# Fitting a helical minibinder to a DUF2750 protein

A binder for this site has to cover tryptophan, tyrosine, valine and proline side chains while accommodating charges of both signs around them. Nonpolar surfaces reward a close fit, whereas charged groups need water or a partner. The target is a DUF2750 domain-containing protein from Thalassospira, and the sequence shown may be a single domain of it. All structures and binding effects here are inferred by computation, and none has been observed experimentally.

Target sequence: MSKPLNPEQCPKQSARYQSFVVRAAQWEGFWGLYHNGWLLHTSGGQTFCPVFARREDAQSWGASIQTNHVPVPITLVDAIEHIVPDWQANGVMAGVSPTPALAPVLIAPDEFAQDLLSALKSALNGNKS

Starting minibinder, 83 residues: MKTKEEELEEIMDEFVEEFKKEPKNLTKSNISKLEKYMIAAFAKVAEIFEDAGASEEIKSRIMMKFARKMRKAADAAKKKKEQ

Predicted starting complex, target first:
Amino acid sequence: MSKPLNPEQCPKQSARYQSFVVRAAQWEGFWGLYHNGWLLHTSGGQTFCPVFARREDAQSWGASIQTNHVPVPITLVDAIEHIVPDWQANGVMAGVSPTPALAPVLIAPDEFAQDLLSALKSALNGNKS
Amino acid sequence: MKTKEEELEEIMDEFVEEFKKEPKNLTKSNISKLEKYMIAAFAKVAEIFEDAGASEEIKSRIMMKFARKMRKAADAAKKKKEQ
């Protein structure tokens, strides 16, 4: 059984994160919380933007922190072309799928974009010759 | 015979057509003003679906479809301004 060279075992292997990426690729979009700007939250010294696979998950988490932000759909095009670059410029992490009981899975913006694009490519290239 | 989903899609198409008429007051025709218009449209759609009793899955599917149409319209409007 071979192992990679001391790779960073990252939060990307969490079931919550993988489930988010698969669903976002299938829907070609996901959900954020918006009120005159995307919600930013700080936990453990890191600033993140919460994002959700489902509208009701965004609603539940937003209610748990009593925010005025509302669930708003984000297309993958908008995420890749606009939102992720803004996160990179401002030092903001993707905060994937928090719940009232579970902290978000924190993903670097470029890794988040790469994972979404890879999942989309996989969905498009599922056909073998 | 129209379903409630079809009625809402017609209303969303009207919103998209109105949005395409180049918002005259987007002076900083920047993302925050555009996002405010989009959020108002999303809130209106949610009210209509709440009255119609649509499931959360139908609401989510239609709102995401609406978001795609709005993004396409916004991109087209930006191209026109750049010309």

The binder presents its second and third helices. On helix 2, I39 and F42 rest against the target's Y34, V72 and P73. On helix 3, S60, R61, M63, M64 and A67 cover the target's W27, G29 to W31 and P73, while E56 and R71 form salt bridges with the target's R55 and D78. Each design is compared with its parent, the best design up to that point.

## Helix 3 and the target's tryptophans

With R61W, predicted affinity falls. In the parent, the binder's arginine lies against the target's W27, and with tryptophan in its place the model finds no reliable binding arrangement. A flexible chain with a water-loving tip may suit this spot better than a rigid ring.

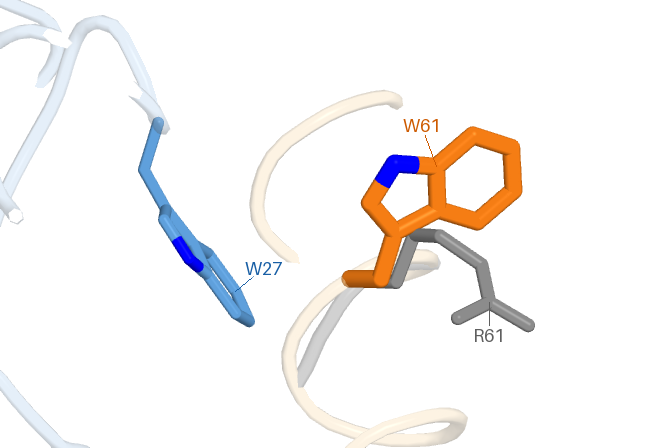
The R61W edit near the target's W27, with the old side chain in gray, the new one in orange and the target in blue. Here and below, any dashes link polar atoms that lie close in one sampled model; some don't hold up in repeat predictions, and the text doesn't count them.

S60I scores far below the parent. The binder's serine nestles against the target's W27 and W31, but the isoleucine design cannot be placed with confidence. Although isoleucine is more hydrophobic, its branched side chain probably needs more room than these rings leave.

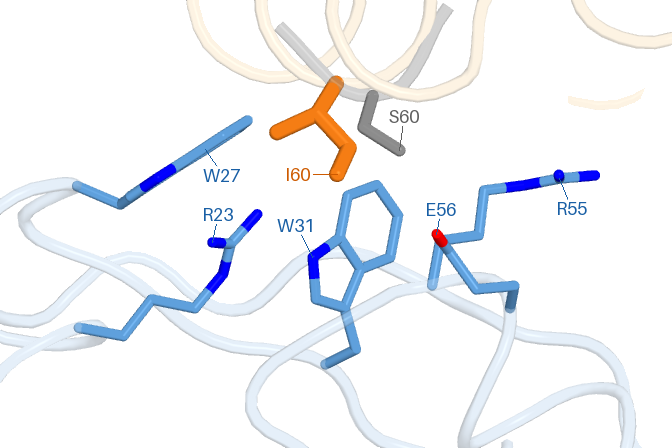
S60I laid onto the parent's pose, with the target's R23, W27, W31, R55 and E56.

M63E is expected to be a much weaker binder. The methionine it removes leans on the target's W31, and the glutamate version has no dependable pose. A likely reason is the cost of drawing a carboxylate out of water onto an aromatic surface.

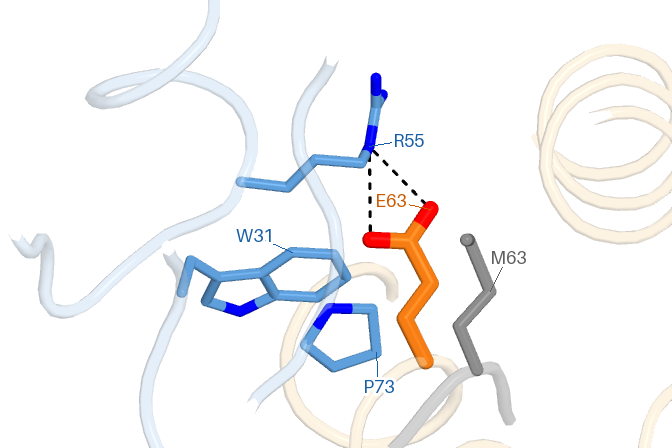
M63E beside the target's W31, R55 and P73.

## Helix 2 and the edges of the site

Y37E raises predicted affinity. Neither tyrosine nor glutamate at this helix 2 position touches the target consistently. Elsewhere, the binder's E50 gains a salt bridge to the target's R55, and its R71 a hydrogen bond to the target's H82. The binder's I39 and R61 lose their packing against the target's V72 and W27, respectively. The benefit seems indirect, perhaps a shift in how the helices sit. Y37E is carried forward into the new parent.

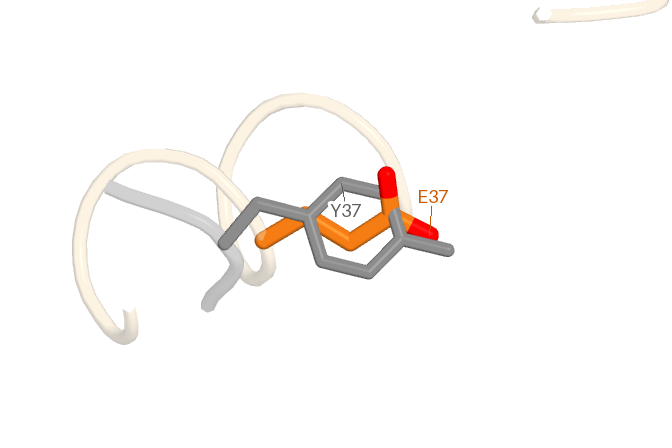
Y37E, with the old binder laid onto the new pose and no target residue close enough to draw.

After E35K, the modelled interaction gets much weaker. The binder's glutamate rests on the target's H82, close to the like charge of the target's D78. Lysine might seem a natural partner for that aspartate, yet it makes no lasting contact, and the binder's I39 trades the target's W38 for V72. Reversing a charge does not guarantee a salt bridge.

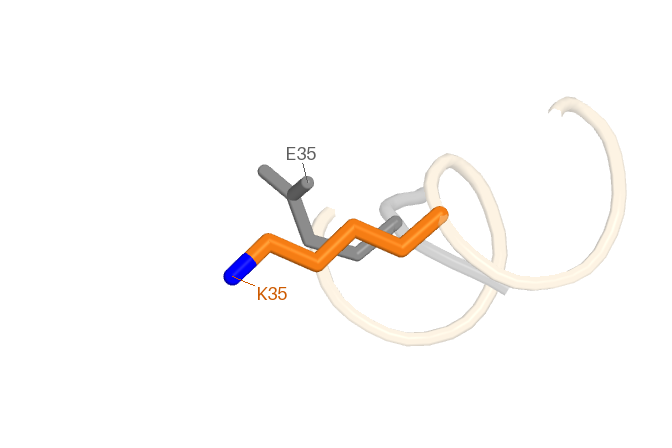
E35K, with the old binder laid onto the new pose and no target residue within drawing range.

E50D is inferior by the score. Aspartate keeps the salt bridge that glutamate makes with the target's R55, but other contacts rearrange. The binder's M64 leaves the target's W27, and the binder's D75 comes near the target's similarly charged E81. The shorter side chain may hold its partner at some cost to the wider fit.

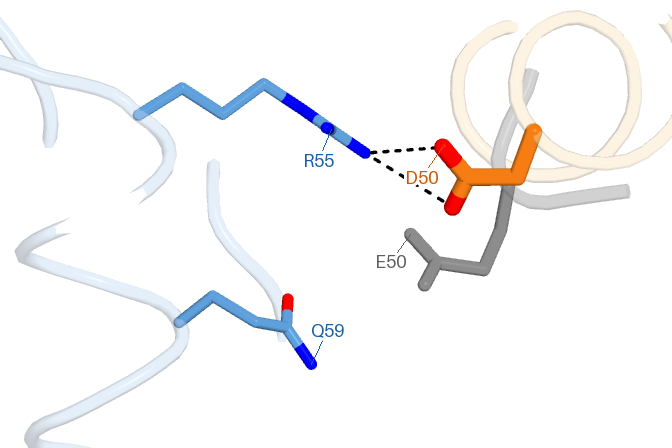
E50D with the target's R55 and Q59.

## Polar contacts on either side of the patch

R68T brings a large fall in predicted affinity. From helix 3, the arginine reaches a hydrogen bond with the backbone of the target's W27, whereas threonine only grazes the target's T75. The binder's R71 also loses its hydrogen bond to the target's H82, which the binder's E35 now bonds to. Threonine is probably too short to replace arginine as a donor here.

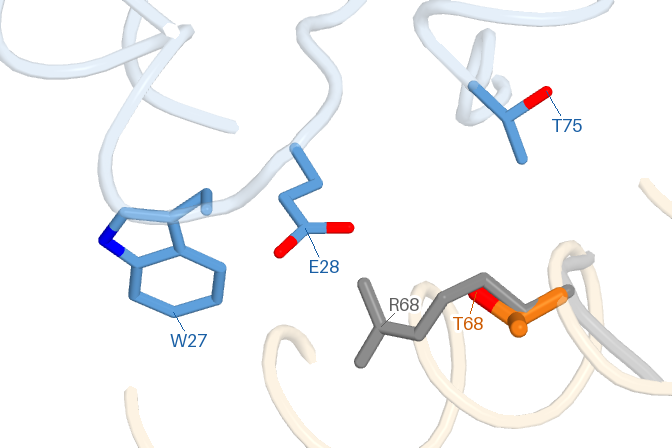
R68T with the target's W27, E28 and T75.

E50A scores about level with the parent and is not adopted. The salt bridge to the target's R55 disappears, leaving alanine in only glancing contact. That bridge therefore seems to add little in this parent, possibly because water competes well for both charges. It also suggests that the E50D result reflects something other than simple loss of side-chain length.

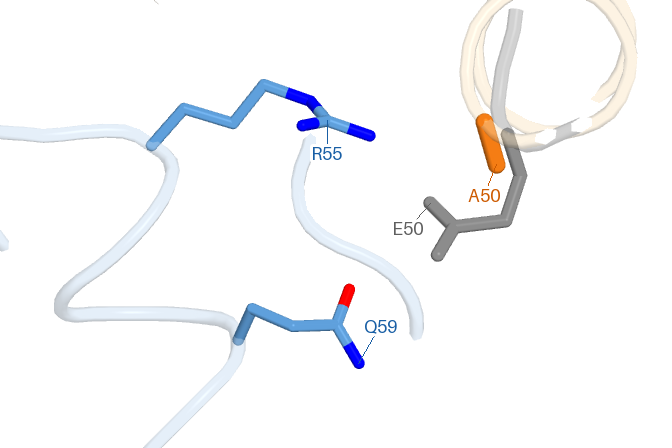
E50A with the target's R55 and Q59.

## Facing the target's V70 to P73 strand

A67V is far inferior by the score. Both alanine and valine at this helix 3 position touch the target's P73. With valine, however, the binder's F42 loses that proline, and its I39 and R71 come away from the target's W38 and V77. The extra methyl groups may wedge the surfaces apart.

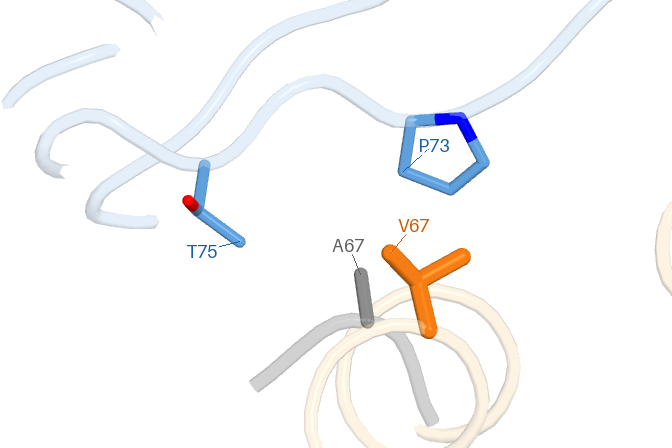
A67V with the target's P73 and T75.

For A43H, predicted affinity falls. Alanine on helix 2 only brushes the target's Y34, V70 and V72, while histidine settles against V70. Meanwhile, the binder's I39 loses the target's W38, its M63 loses the target's P73, and its R71 no longer bonds to the target's H82. The new local contact apparently comes at the expense of others.

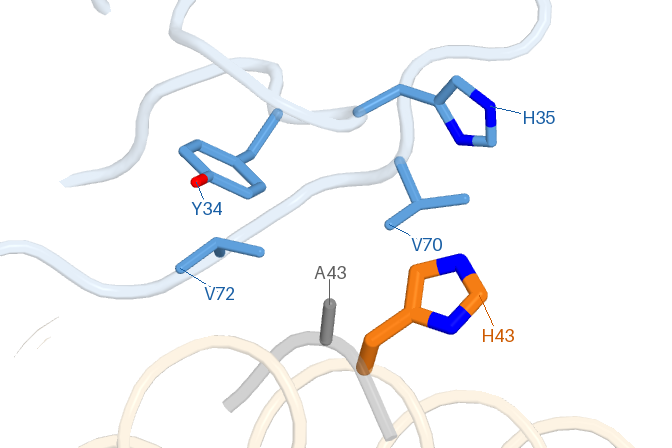
A43H among the target's Y34, H35, V70 and V72.

A46G is expected to be a stronger binder. The helix 2 alanine sits loosely by the target's R55, V70 and P71, whereas glycine's backbone forms a hydrogen bond with R55. The binder's E50 now also lies along that arginine, and its R61 returns to the target's W27, although its M64 leaves W27 and its R71 leaves the target's V77 and H82. Glycine usually destabilizes a helix, but removing the methyl group plausibly lets the arginine approach the backbone. The parent now carries Y37E/A46G.

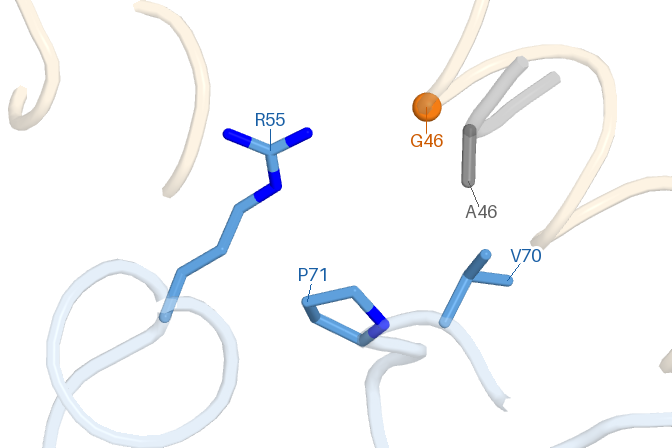
A46G with the target's R55, V70 and P71.

## In and around the hydrophobic center

E47N scores well below this parent. Neither the old nor the new helix 2 side chain has a stable contact with the target. The binder's I39 nevertheless moves from the target's W38 to V72, and its E50 stops packing against the target's R55. Asparagine's low helix propensity could matter beside a glycine, but the contacts do not establish a cause.

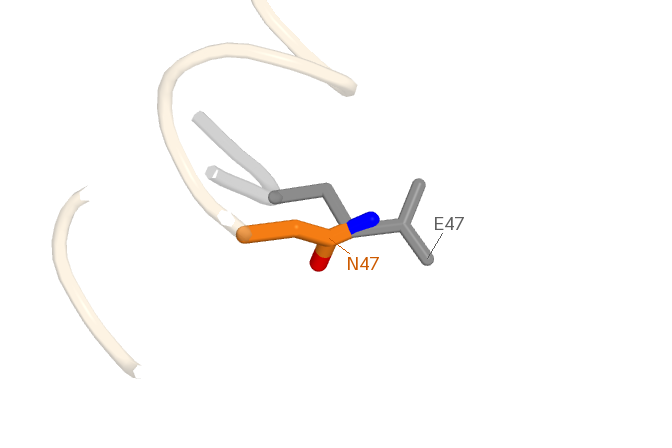
E47N, with no target residue near enough to show.

The modelled interaction gets far weaker with M64A. This helix 3 methionine spreads across the target's G29, F30, W31, P73 and T75, and without it no convincing complex emerges. Alanine probably leaves a hollow where a long, adaptable side chain buried nonpolar surface.

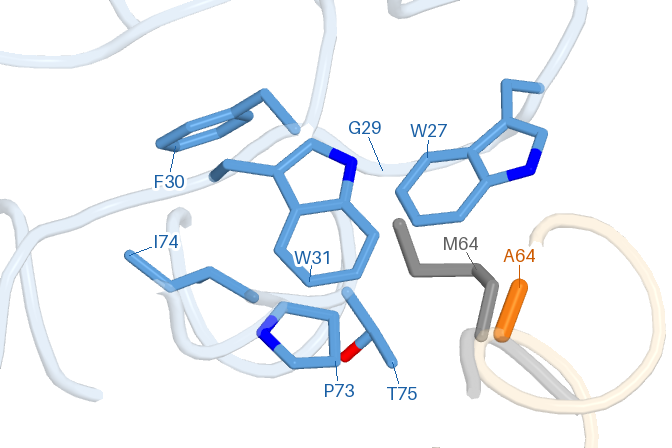
M64A with the target's W27, G29, F30, W31, P73, I74 and T75.

I48E sharply lowers predicted affinity. Position 48 on helix 2 makes no sustained target contact with either residue, yet the binder's E50 and M63 both lose their packing against the target's R55. Isoleucine may support the binder's own fold in a way that glutamate cannot, though the interface contacts alone do not show this.

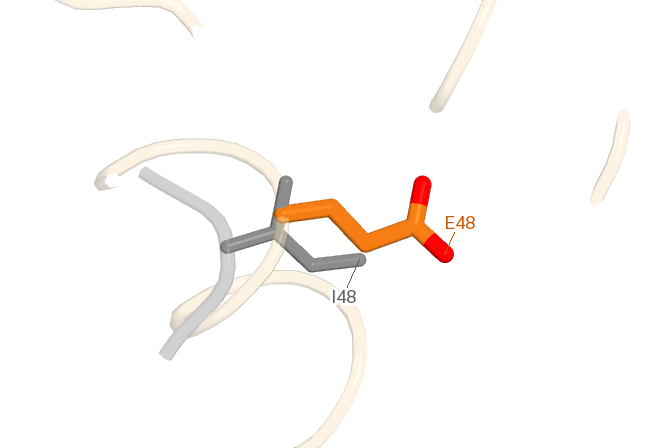
I48E, with no target residue close enough to appear.

A43N is expected to be a much weaker binder. Asparagine presses against the target's V70, where alanine only skims V70 and V72. The binder's E50 loses its packing on the target's R55, and its S60 slips off the target's W31. As with histidine, a larger and more polar group near these valines seems to disturb the fit elsewhere.

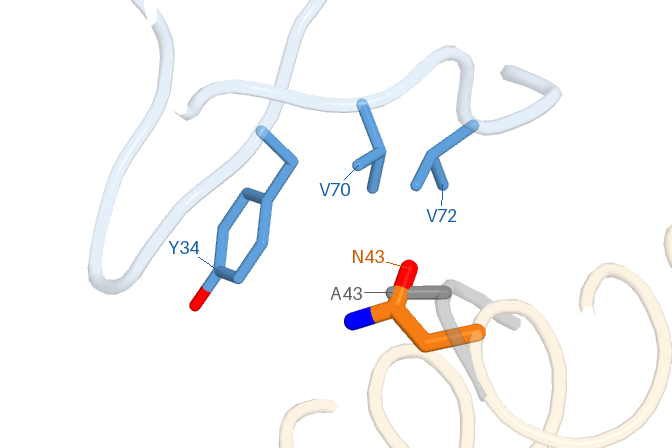
A43N with the target's Y34, V70 and V72.

## Helix 3 between the target's R55 and W31

E56T scores far below the parent. The binder's glutamate forms a salt bridge with the target's R55 while lying against the target's own E56, a like charge. Threonine removes that repulsion but also the bridge, and hardly reaches the target's E56. The binder's I39 and E50 lose packing on the target's W38 and R55 as well. On balance, the glutamate's attraction and reach appear to outweigh its awkward neighbor.

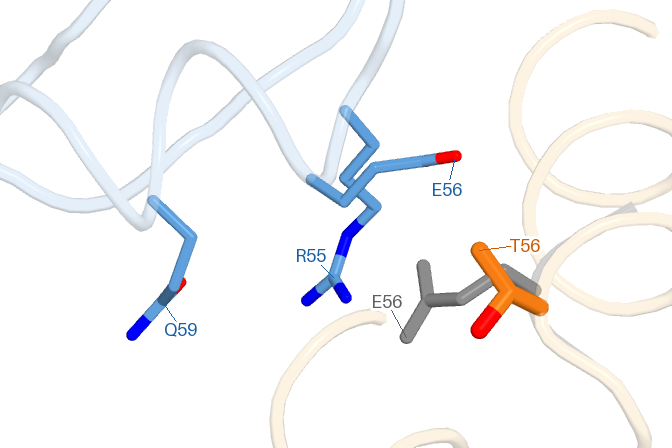
The binder's E56T edit with the target's R55, E56 and Q59.

With M63F, predicted affinity drops steeply. Phenylalanine touches the target's W31, R55 and P73, just as methionine does in this parent. However, the binder's E50, E56 and R61 lose their packing against the target's R55, E56 and W27, respectively. Together with M63E, this suggests that the position needs flexibility as well as nonpolar character.

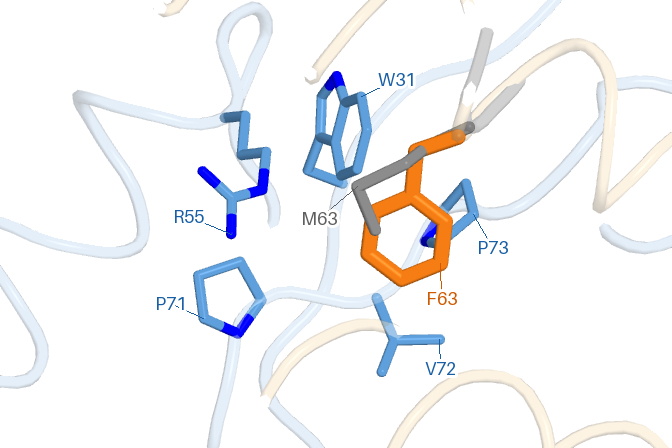
M63F with the target's W31, R55, P71, V72 and P73.

S60P is greatly inferior by the score. Serine fits against the target's W27 and W31, while the proline design yields no trustworthy pose. Proline lacks the backbone NH used in helical hydrogen bonding and may distort helix 3. Like isoleucine, it may also crowd the tryptophans.

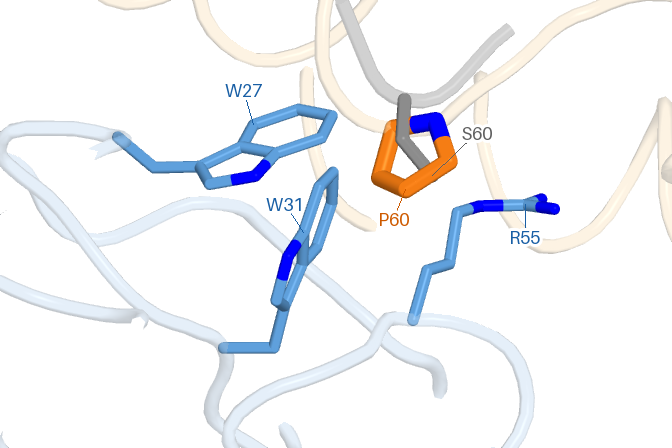
S60P laid onto the parent's pose, with the target's W27, W31 and R55.

## What this surface asks of a binder

The best design overall is Y37E/A46G. It scores far above the starting design, and its interface is predicted with confidence.

Final sequence: MKTKEEELEEIMDEFVEEFKKEPKNLTKSNISKLEKEMIAAFAKVGEIFEDAGASEEIKSRIMMKFARKMRKAADAAKKKKEQ

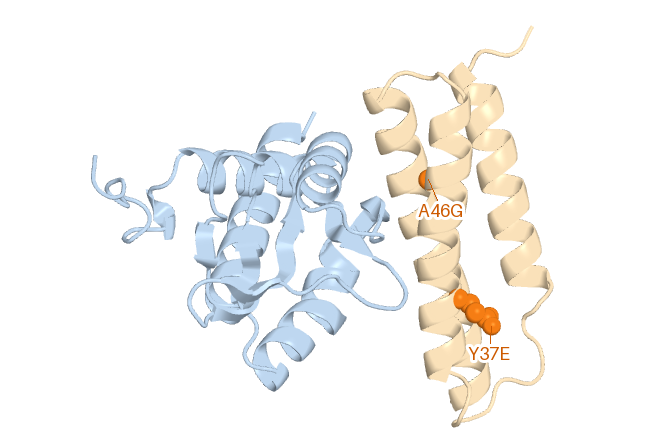
The whole final complex, with the target in pale blue, the binder in pale orange and the side chains changed from the start as orange spheres.

The predictions favor flexible, nonpolar side chains at binder positions 63 and 64, where methionines cover the target's W31 and P73. The binder's I39 and F42 extend this patch to the target's Y34, W38 and V72, though neither was edited. Small residues are preferred nearby, namely the binder's A43, S60 and A67, along with G46, whose backbone bonds to the target's R55.

Around the rim, the predictions favor long polar side chains: the binder's E56 for the target's R55, and its R61 and R68 for the ring and backbone of the target's W27. The binder's R71 pairs with the target's D78 but is untested, while the bridge from its E50 appeared dispensable before A46G. Glutamate is favored at binder position 37 despite making no steady contact.

The models argue against added bulk in tight positions, charge or a rigid ring at binder position 63, and proline at 60. They also argue against treating the binder's E35, E47 or I48 as free to change, since residues at or beyond the edge of the interface can alter the predicted fit.